Engineer: The target is the cell envelope integrity protein TolA, from Enterobacteriaceae.

Target sequence: MFAPSLGNLGSPTFPPEHSKIVVYAAQIRNAIVAEMYEPDAYKGKTCSIRIYLQPDGSVNSATAKEGDAKLCKAAISAITRAKIPAAPDNETYQRVKNAALDFRL

Starting minibinder sequence: EEERRRLYGDNVEFDPDGRIRQRPFEVEGRTVTRLAPYFLLFEDDGVLVYVFYSYDPDASEAEARARARRFARELIEALQ

Co-folded model of the target and the binder:
């Protein structure tokens, strides 16, 4: 049962109409994590990366904003190698195309 | 089970109805969703933010929740 009004995205979870976003985000994460090797080597390190996706899932750009140089290099390499699936539809793509990835290993 | 592992690996948990389990919490006025012990998702100013952190197989659910809250708070404070 939805609330009486359609508010903004301040709810505790992604609303049901955003379930495709959660599913696609999980698939994106899995594709990237599958290319990350030796994550324990970066324990205690962080890296912040901004990515821009194409509708087919390819990565248009991946830019490290700050973090440990070695982790950031490894993370960008993993992002570049990731086999990210195509977005399920344009609405989902528009919501997901800009992503900030924060690695805290 | 094998299709699920292919699409998602071990990176998310599922509810009994087959949907990805979402564990939401509030921190610094933001809603953050924990999708797995080492995967957080939230929206900041129109940008989807994915937080990846180390999995500790020995951590209890309570410890995993506490770690998730600490990481989310640190990141959100840094964005301010």
């Amino acid at each position: 049962m939805f609330a009486p009004s359609l508010g903004n995205l301040g709810s505790p979870t992604f609303p049901p109409e955003h379930s495709k976003i959660v599913v696609y985000a999980a698939q994106i994460r899995n594709a990237i994590v599958a290319e990350m090797y030796e994550p324990d080597a970066y324990k205690g390190k962080t890296c912040s990366i901004r990515i821009y996706l194409q509708p087919d899932g390819s990565v248009n750009s991946a830019t490290a904003k700050e973090g440990d140089a070695k982790l950031c290099k490894a993370a960008i390499s993993a992002i570049t190698r990731a086999k990210i699936p195509a977005a399920p539809d344009n609405e989902t793509y528009q919501r997901v195309k800009n992503a900030a990835l924060d690695f805290r290993l | 089970e094998e299709e699920r592992r292919r699409l998602y690996g071990d990176n998310v948990e599922f509810d009994p109805d087959g949907r990805i389990r979402q564990r939401p919490f509030e921190v610094e006025g933001r809603t953050v969703t924990r999708l797995a012990p080492y995967f957080l998702l939230f929206e900041d100013d129109g940008v989807l933010v994915y937080v990846f952190y180390s999995y500790d197989p020995d951590a209890s659910e309570a410890e995993a929740r506490a770690r998730a809250r600490r990481f989310a708070r640190e990141l959100i404070e840094a964005l301010q």

Analyst: Every structure here is a computed model of target and binder, and every binding outcome is a prediction, not a measurement.

Engineer: The first round makes F39G+F52P in the binder. Is it predicted to retain, exceed or fall short of the binding of the starting design, our template?

Analyst: It falls far short, and no reliable complex emerges. In the template, binder F39 rests on target A26 and R29. Binder F52, in strand 4, contacts target R29, I32, V33 and F103 and pairs its backbone with D102 and R104. Proline lacks the amide hydrogen for such pairing and glycine has no side chain, so either mutation could be responsible.

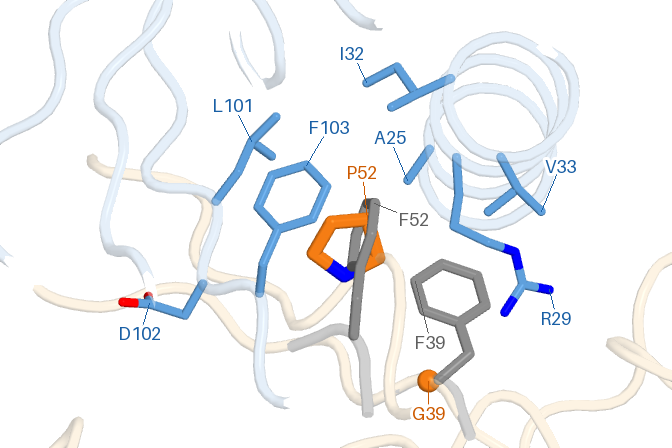
F39G+F52P near target R29, I32, V33 and F103, with old side chains gray, new ones orange and target residues blue. Each close-up shows one of several predicted models, with close polar atoms joined by dashes; the text counts only contacts that most of the models share.

Engineer: In predicted binding, is V51N an improvement or a regression?

Analyst: Neither; it performs on par, and the template stays. Binder V51, in strand 4, only grazes target D102 and R104. Asparagine adds a hydrogen bond to D102, which may just repay the cost of taking polar groups out of water.

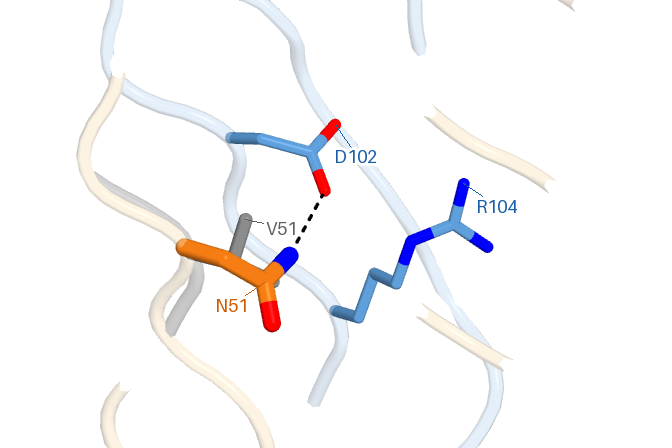
V51N beside target D102 and R104.

Engineer: How would you classify the effect of Q22N on modelled affinity: enhancing, neutral or detrimental?

Analyst: Strongly detrimental. Binder Q22 lies in a loop against target V22, and with asparagine the binder has no dependable placement. The amide remains but is one methylene shorter, so reach may matter, though there are no new contacts to confirm that.

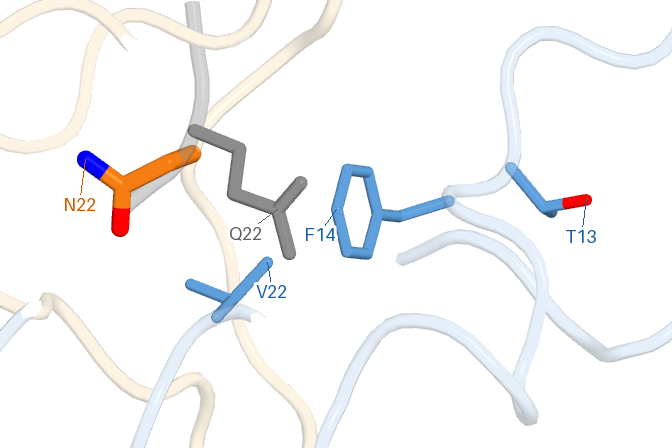
Q22N with target T13, F14 and V22.

Engineer: Does L75I match, exceed or fall short of the template's predicted binding?

Analyst: It exceeds it and becomes the template. In binder helix 2, L75 touches target D102, while isoleucine touches both D102 and R104. Branching closer to the backbone seems to put its bulk where it can also meet the arginine, whose stem offers a nonpolar surface.

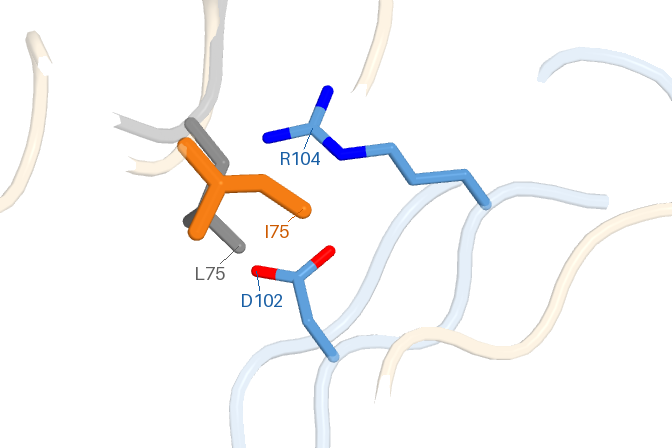
L75I next to target D102 and R104.

Engineer: Is V49H+Y50I expected to improve binding or set it back?

Analyst: It improves it, and both mutations carry forward. In binder strand 4, H49 keeps valine's contact with target A100 and adds a hydrogen bond to D102. Binder I50 loses tyrosine's contact with target A99 but still sits against A25, I28 and L101, with backbone pairing intact. Nearby, binder V51 gains target D102 and binder V47 leaves target A100. The new bond may help, but neither mutation can be credited alone.

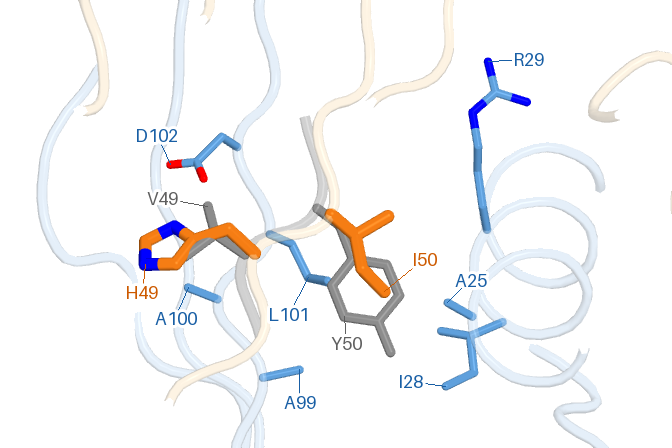
V49H+Y50I among target A25, I28, A99, A100, L101 and D102.

Engineer: Is F39E enhancing, neutral or detrimental for computed affinity?

Analyst: Neutral, so the template keeps F39. That ring, in binder strand 3, covers target A26 and R29, whereas glutamate contacts only R29. A negative charge near arginine might offset the lost packing, although no salt bridge appears.

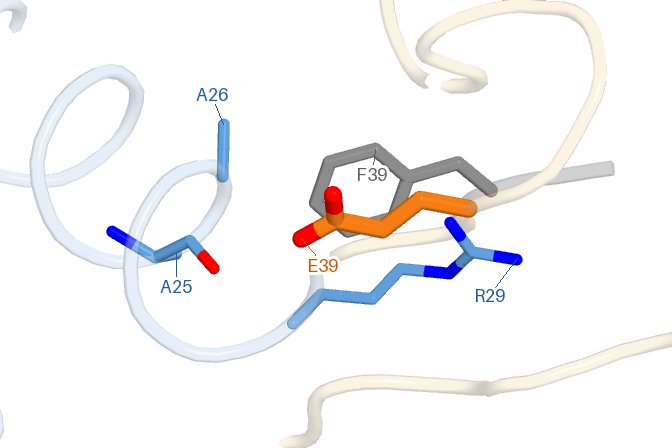
F39E with target A25, A26 and R29.

Engineer: Does F52L hold, surpass or fall below the template's modelled binding?

Analyst: It holds it, without being adopted. Leucine loses the ring's contacts with target I32 and V33 but keeps R29, L101, F103 and the backbone pairing. Elsewhere, binder F39 gains target A25, and hydrogen bonds to target Q27 and N30 disappear. A smaller hydrophobic residue apparently suffices while the strands stay paired.

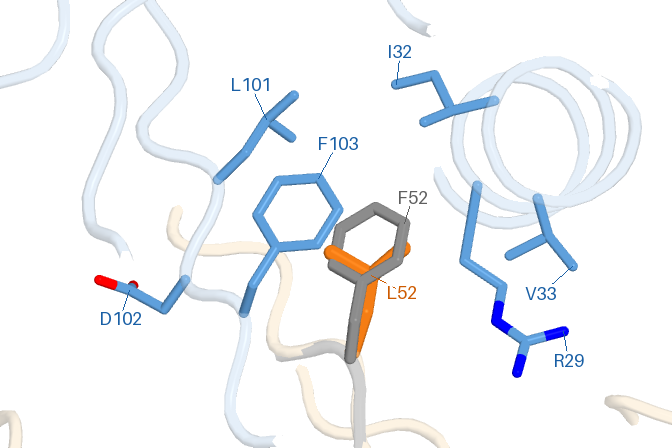
F52L among target R29, I32, V33, L101 and F103.

Engineer: For predicted binding, is Y38G an improvement or a regression?

Analyst: A large improvement, and it is the new template. Binder Y38, in a loop, leans on target R29, which glycine hardly reaches. Binder N11 also lets go of R29, and binder Y8 loses its hydrogen bond to target Q27, while binder R19 gains target P16. These contacts, mostly losses, don't explain the gain. Glycine may relieve crowding or let the loop take a more comfortable shape.

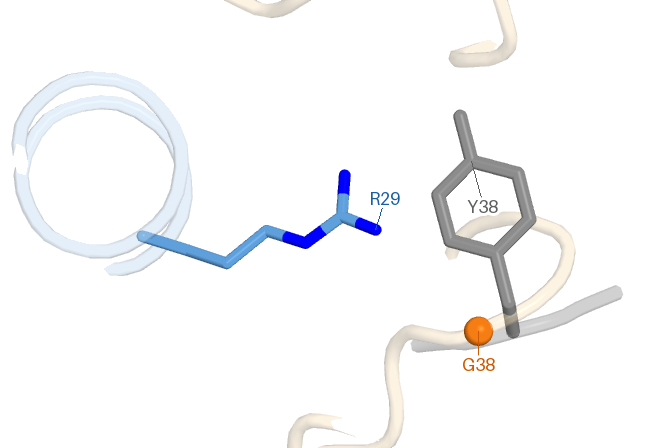
Y38G beside target R29.

Engineer: How does E26I+F71D affect expected affinity: is it enhancing, neutral or detrimental?

Analyst: Detrimental. Binder position 26, in strand 1, has no lasting target contact with either residue. In helix 2, binder F71 lies against target R104, and aspartate keeps that contact and adds a salt bridge. Losing the ring's broad surface may outweigh the charge pair, or E26I may disturb the binder itself; this round cannot separate them.

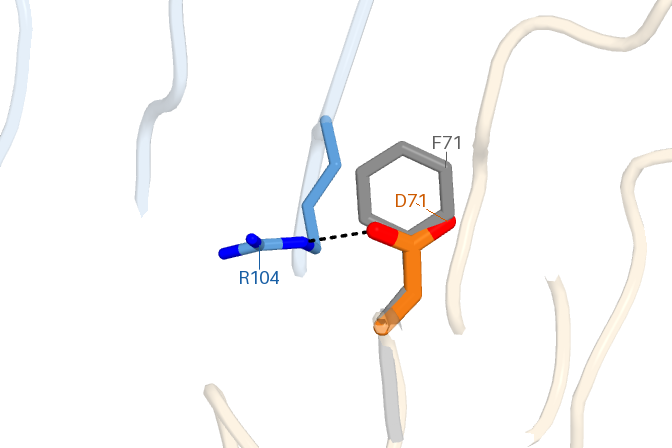
F71D beside target R104.

Engineer: Is I75N predicted to retain, exceed or fall short of the template's binding?

Analyst: It falls short. Asparagine contacts target D102 and R104, as binder I75 does, and hydrogen bonds to both. Those charged groups already interact well with water, so the bonds probably return less than isoleucine's nonpolar packing.

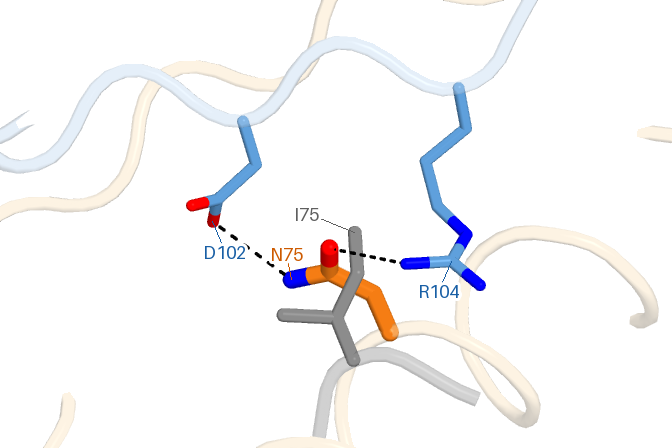
I75N with target D102 and R104.

Engineer: Is Q22H a step forward or back in modelled binding?

Analyst: Neither, so glutamine stays. In this template, binder Q22 meets target P12 and F14 and hydrogen bonds to the F14 backbone. Histidine keeps only the packing with F14, and other binder contacts with target T13 and P16 drop away. That hydrogen bond therefore looks dispensable, at least with a ring filling the space.

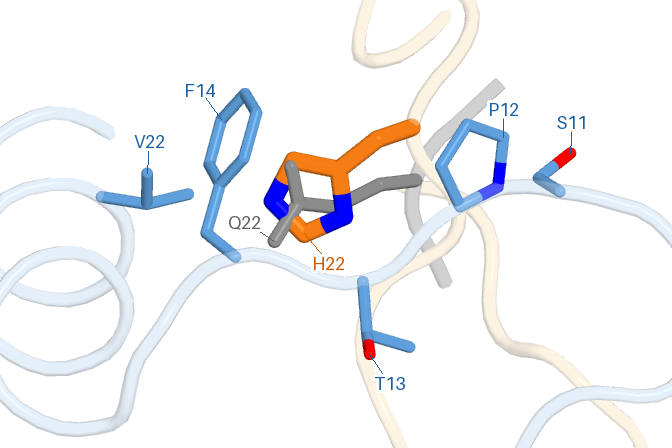
Q22H near target S11, P12, T13, F14 and V22.

Engineer: Would you call I20R enhancing, neutral or detrimental to predicted affinity?

Analyst: Detrimental. Binder I20 reaches from a loop onto V22 and V23 of the target helix, while arginine finds no stable contact. Binder T31 and T33 also leave target T13, though binder V12 gains target A26. The valines form a greasy patch that probably suits a long, charged side chain poorly.

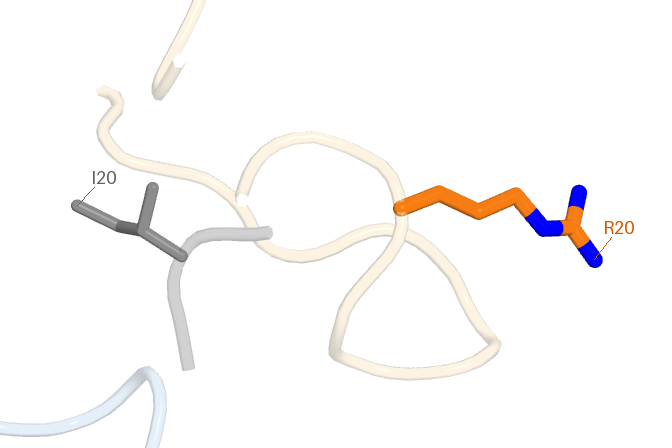
I20R with the old binder laid onto the new pose, and no target residue near enough to draw.

Engineer: Does Y53F keep, beat or fall short of the template's computed binding?

Analyst: It falls short. Either ring, in binder strand 4, rests on target R104. Binder Q22 loses its packing with target F14, while binder Y8 gains target A26 and a hydrogen bond to Q27. The hydroxyl seems to matter, but the contacts don't show why.

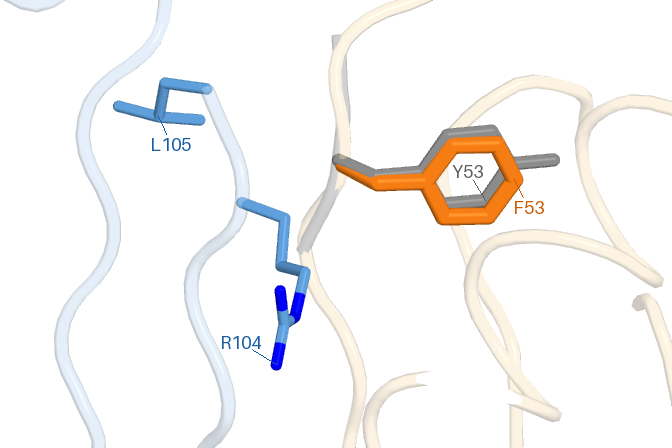
Y53F next to target R104 and L105.

Engineer: Is I75Y an improvement or a regression in expected binding?

Analyst: A large regression. Tyrosine still touches target D102 and R104, but distant contacts shift: binder Q22 moves from target F14 to V22, binder R19 leaves target P16, and binder Y8 gains contacts with target A26 and Q27. The ring may be too bulky here, changing how the whole binder sits.

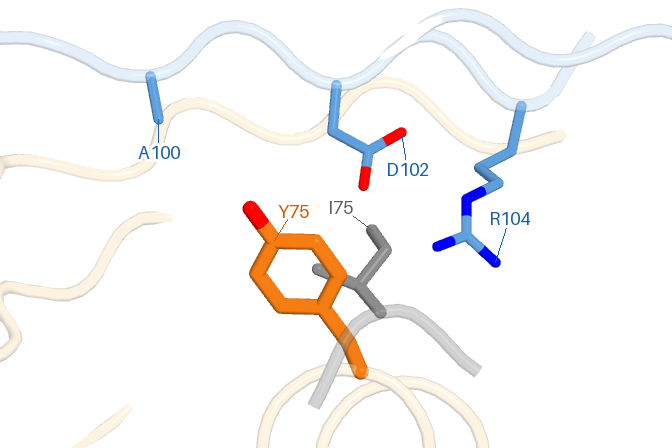
I75Y with target A100, D102 and R104.

Engineer: Is the predicted effect of E74D on affinity enhancing, neutral or detrimental?

Analyst: Neutral, and the template is unchanged. Binder E74, in helix 2, forms a salt bridge with target R104 in the starting design but only brushes it in this template. The shorter aspartate has no consistent contact, and there is apparently little to lose.

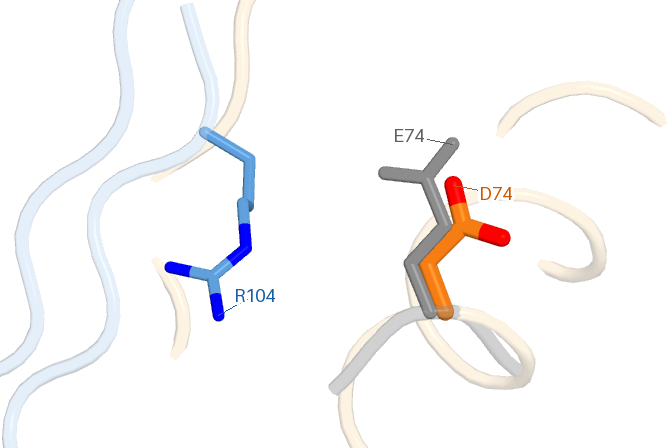
E74D near target R104.

Engineer: Does L41F retain, exceed or fall below the template's modelled binding?

Analyst: It falls below. Binder L41, in strand 3, nestles among target F14, V22 and A25. Phenylalanine trades F14 for I21, and binder Q22 loses its bond to the target F14 backbone, among other shifts. Both side chains are hydrophobic, so size or shape is the likely problem.

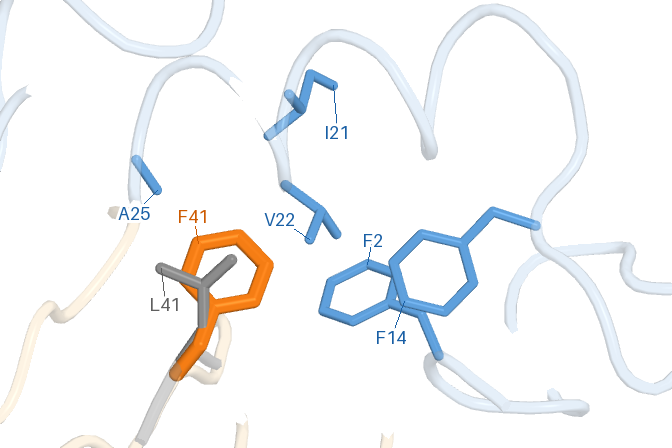
L41F among target F2, F14, I21, V22 and A25.

Engineer: Does E74G make predicted binding better or worse?

Analyst: Neither; it is on par and is not carried forward. Glycine gives up glutamate's glancing contact with target R104. Together with E74D, this suggests that the side chain contributes little in this template.

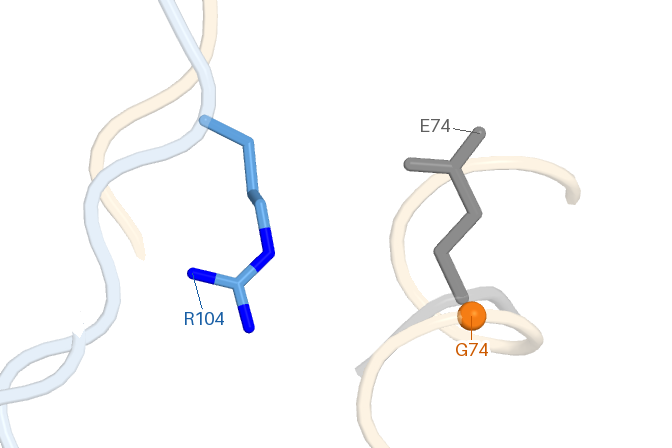
E74G near target R104.

Engineer: How would you classify Q22V+F39G for computed affinity?

Analyst: Strongly detrimental. Valine gives up binder Q22's hold on target P12 and F14 and scarcely reaches target V22. Glycine loses binder F39's contact with target A26 and only skims R29. Contacts with target T13 and P16 also go. Both rounds containing F39G fare badly, but each includes another mutation, so its share is unknown.

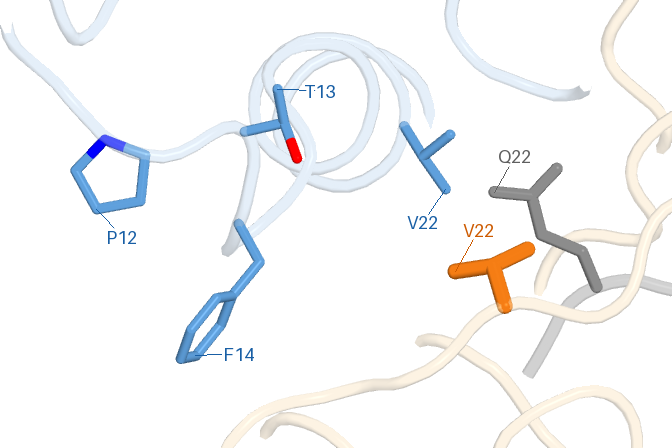
Q22V with target P12, T13, F14 and V22.

Engineer: Is F42Y expected to match, exceed or fall short of the template's binding?

Analyst: It falls short. Binder F42, in strand 3, has only marginal contact with target F14, and tyrosine has equally marginal contact with target D102. That leaves the loss unexplained.

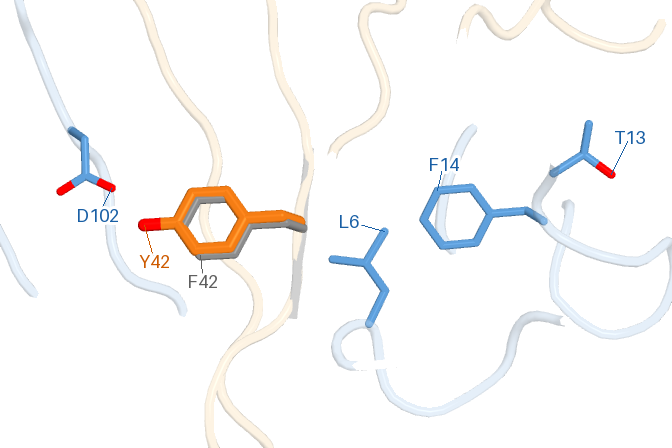
F42Y near target L6, T13, F14 and D102.

Engineer: Which design ranks best overall?

Analyst: The one carrying Y38G+V49H+Y50I+L75I. It is predicted to bind far better than the start, with a confidently modelled interface.

Its sequence: EEERRRLYGDNVEFDPDGRIRQRPFEVEGRTVTRLAPGFLLFEDDGVLHIVFYSYDPDASEAEARARARRFAREIIEALQ

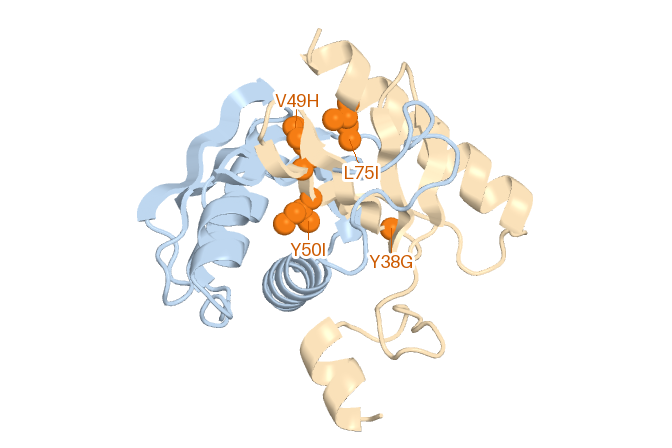
The whole final complex, with the target pale blue, the binder pale orange and side chains that differ from the start as orange spheres.

Engineer: What does this target want from a binder?

Analyst: The predictions favor a strand that pairs with the target backbone at A100, D102 and R104, through binder L48, I50, F52 and the adjoining S54. Hydrophobic side chains at binder 48, 50 and 52 meet the target helix from I21 to V33, with leucine serving about as well as phenylalanine at 52. Binder H49, bonded to target D102, is favored together with I50.

Around target F14, V22 and V23, they favor isoleucine at binder 20, leucine at 41, and glutamine or histidine at 22. Around target R104, they favor tyrosine at binder 53 and compact, nonpolar isoleucine at 75, with F71 alongside. Glycine is strongly preferred to tyrosine at binder 38, while 39 accepts glutamate, 51 accepts asparagine, and 74 tolerates aspartate or glycine.

In the binder, the predictions argue against arginine at 20, asparagine at 22, extra bulk at 41, tyrosine at 42, phenylalanine at 53, and polar or bulky residues at 75. Proline at 52, glycine at 39, valine at 22, isoleucine at 26 and aspartate at 71 are suspect, though seen only in pairs. Even beside the target's charged D102 and R104, an added hydrogen bond or salt bridge does not reliably raise predicted affinity, and fit appears to matter more.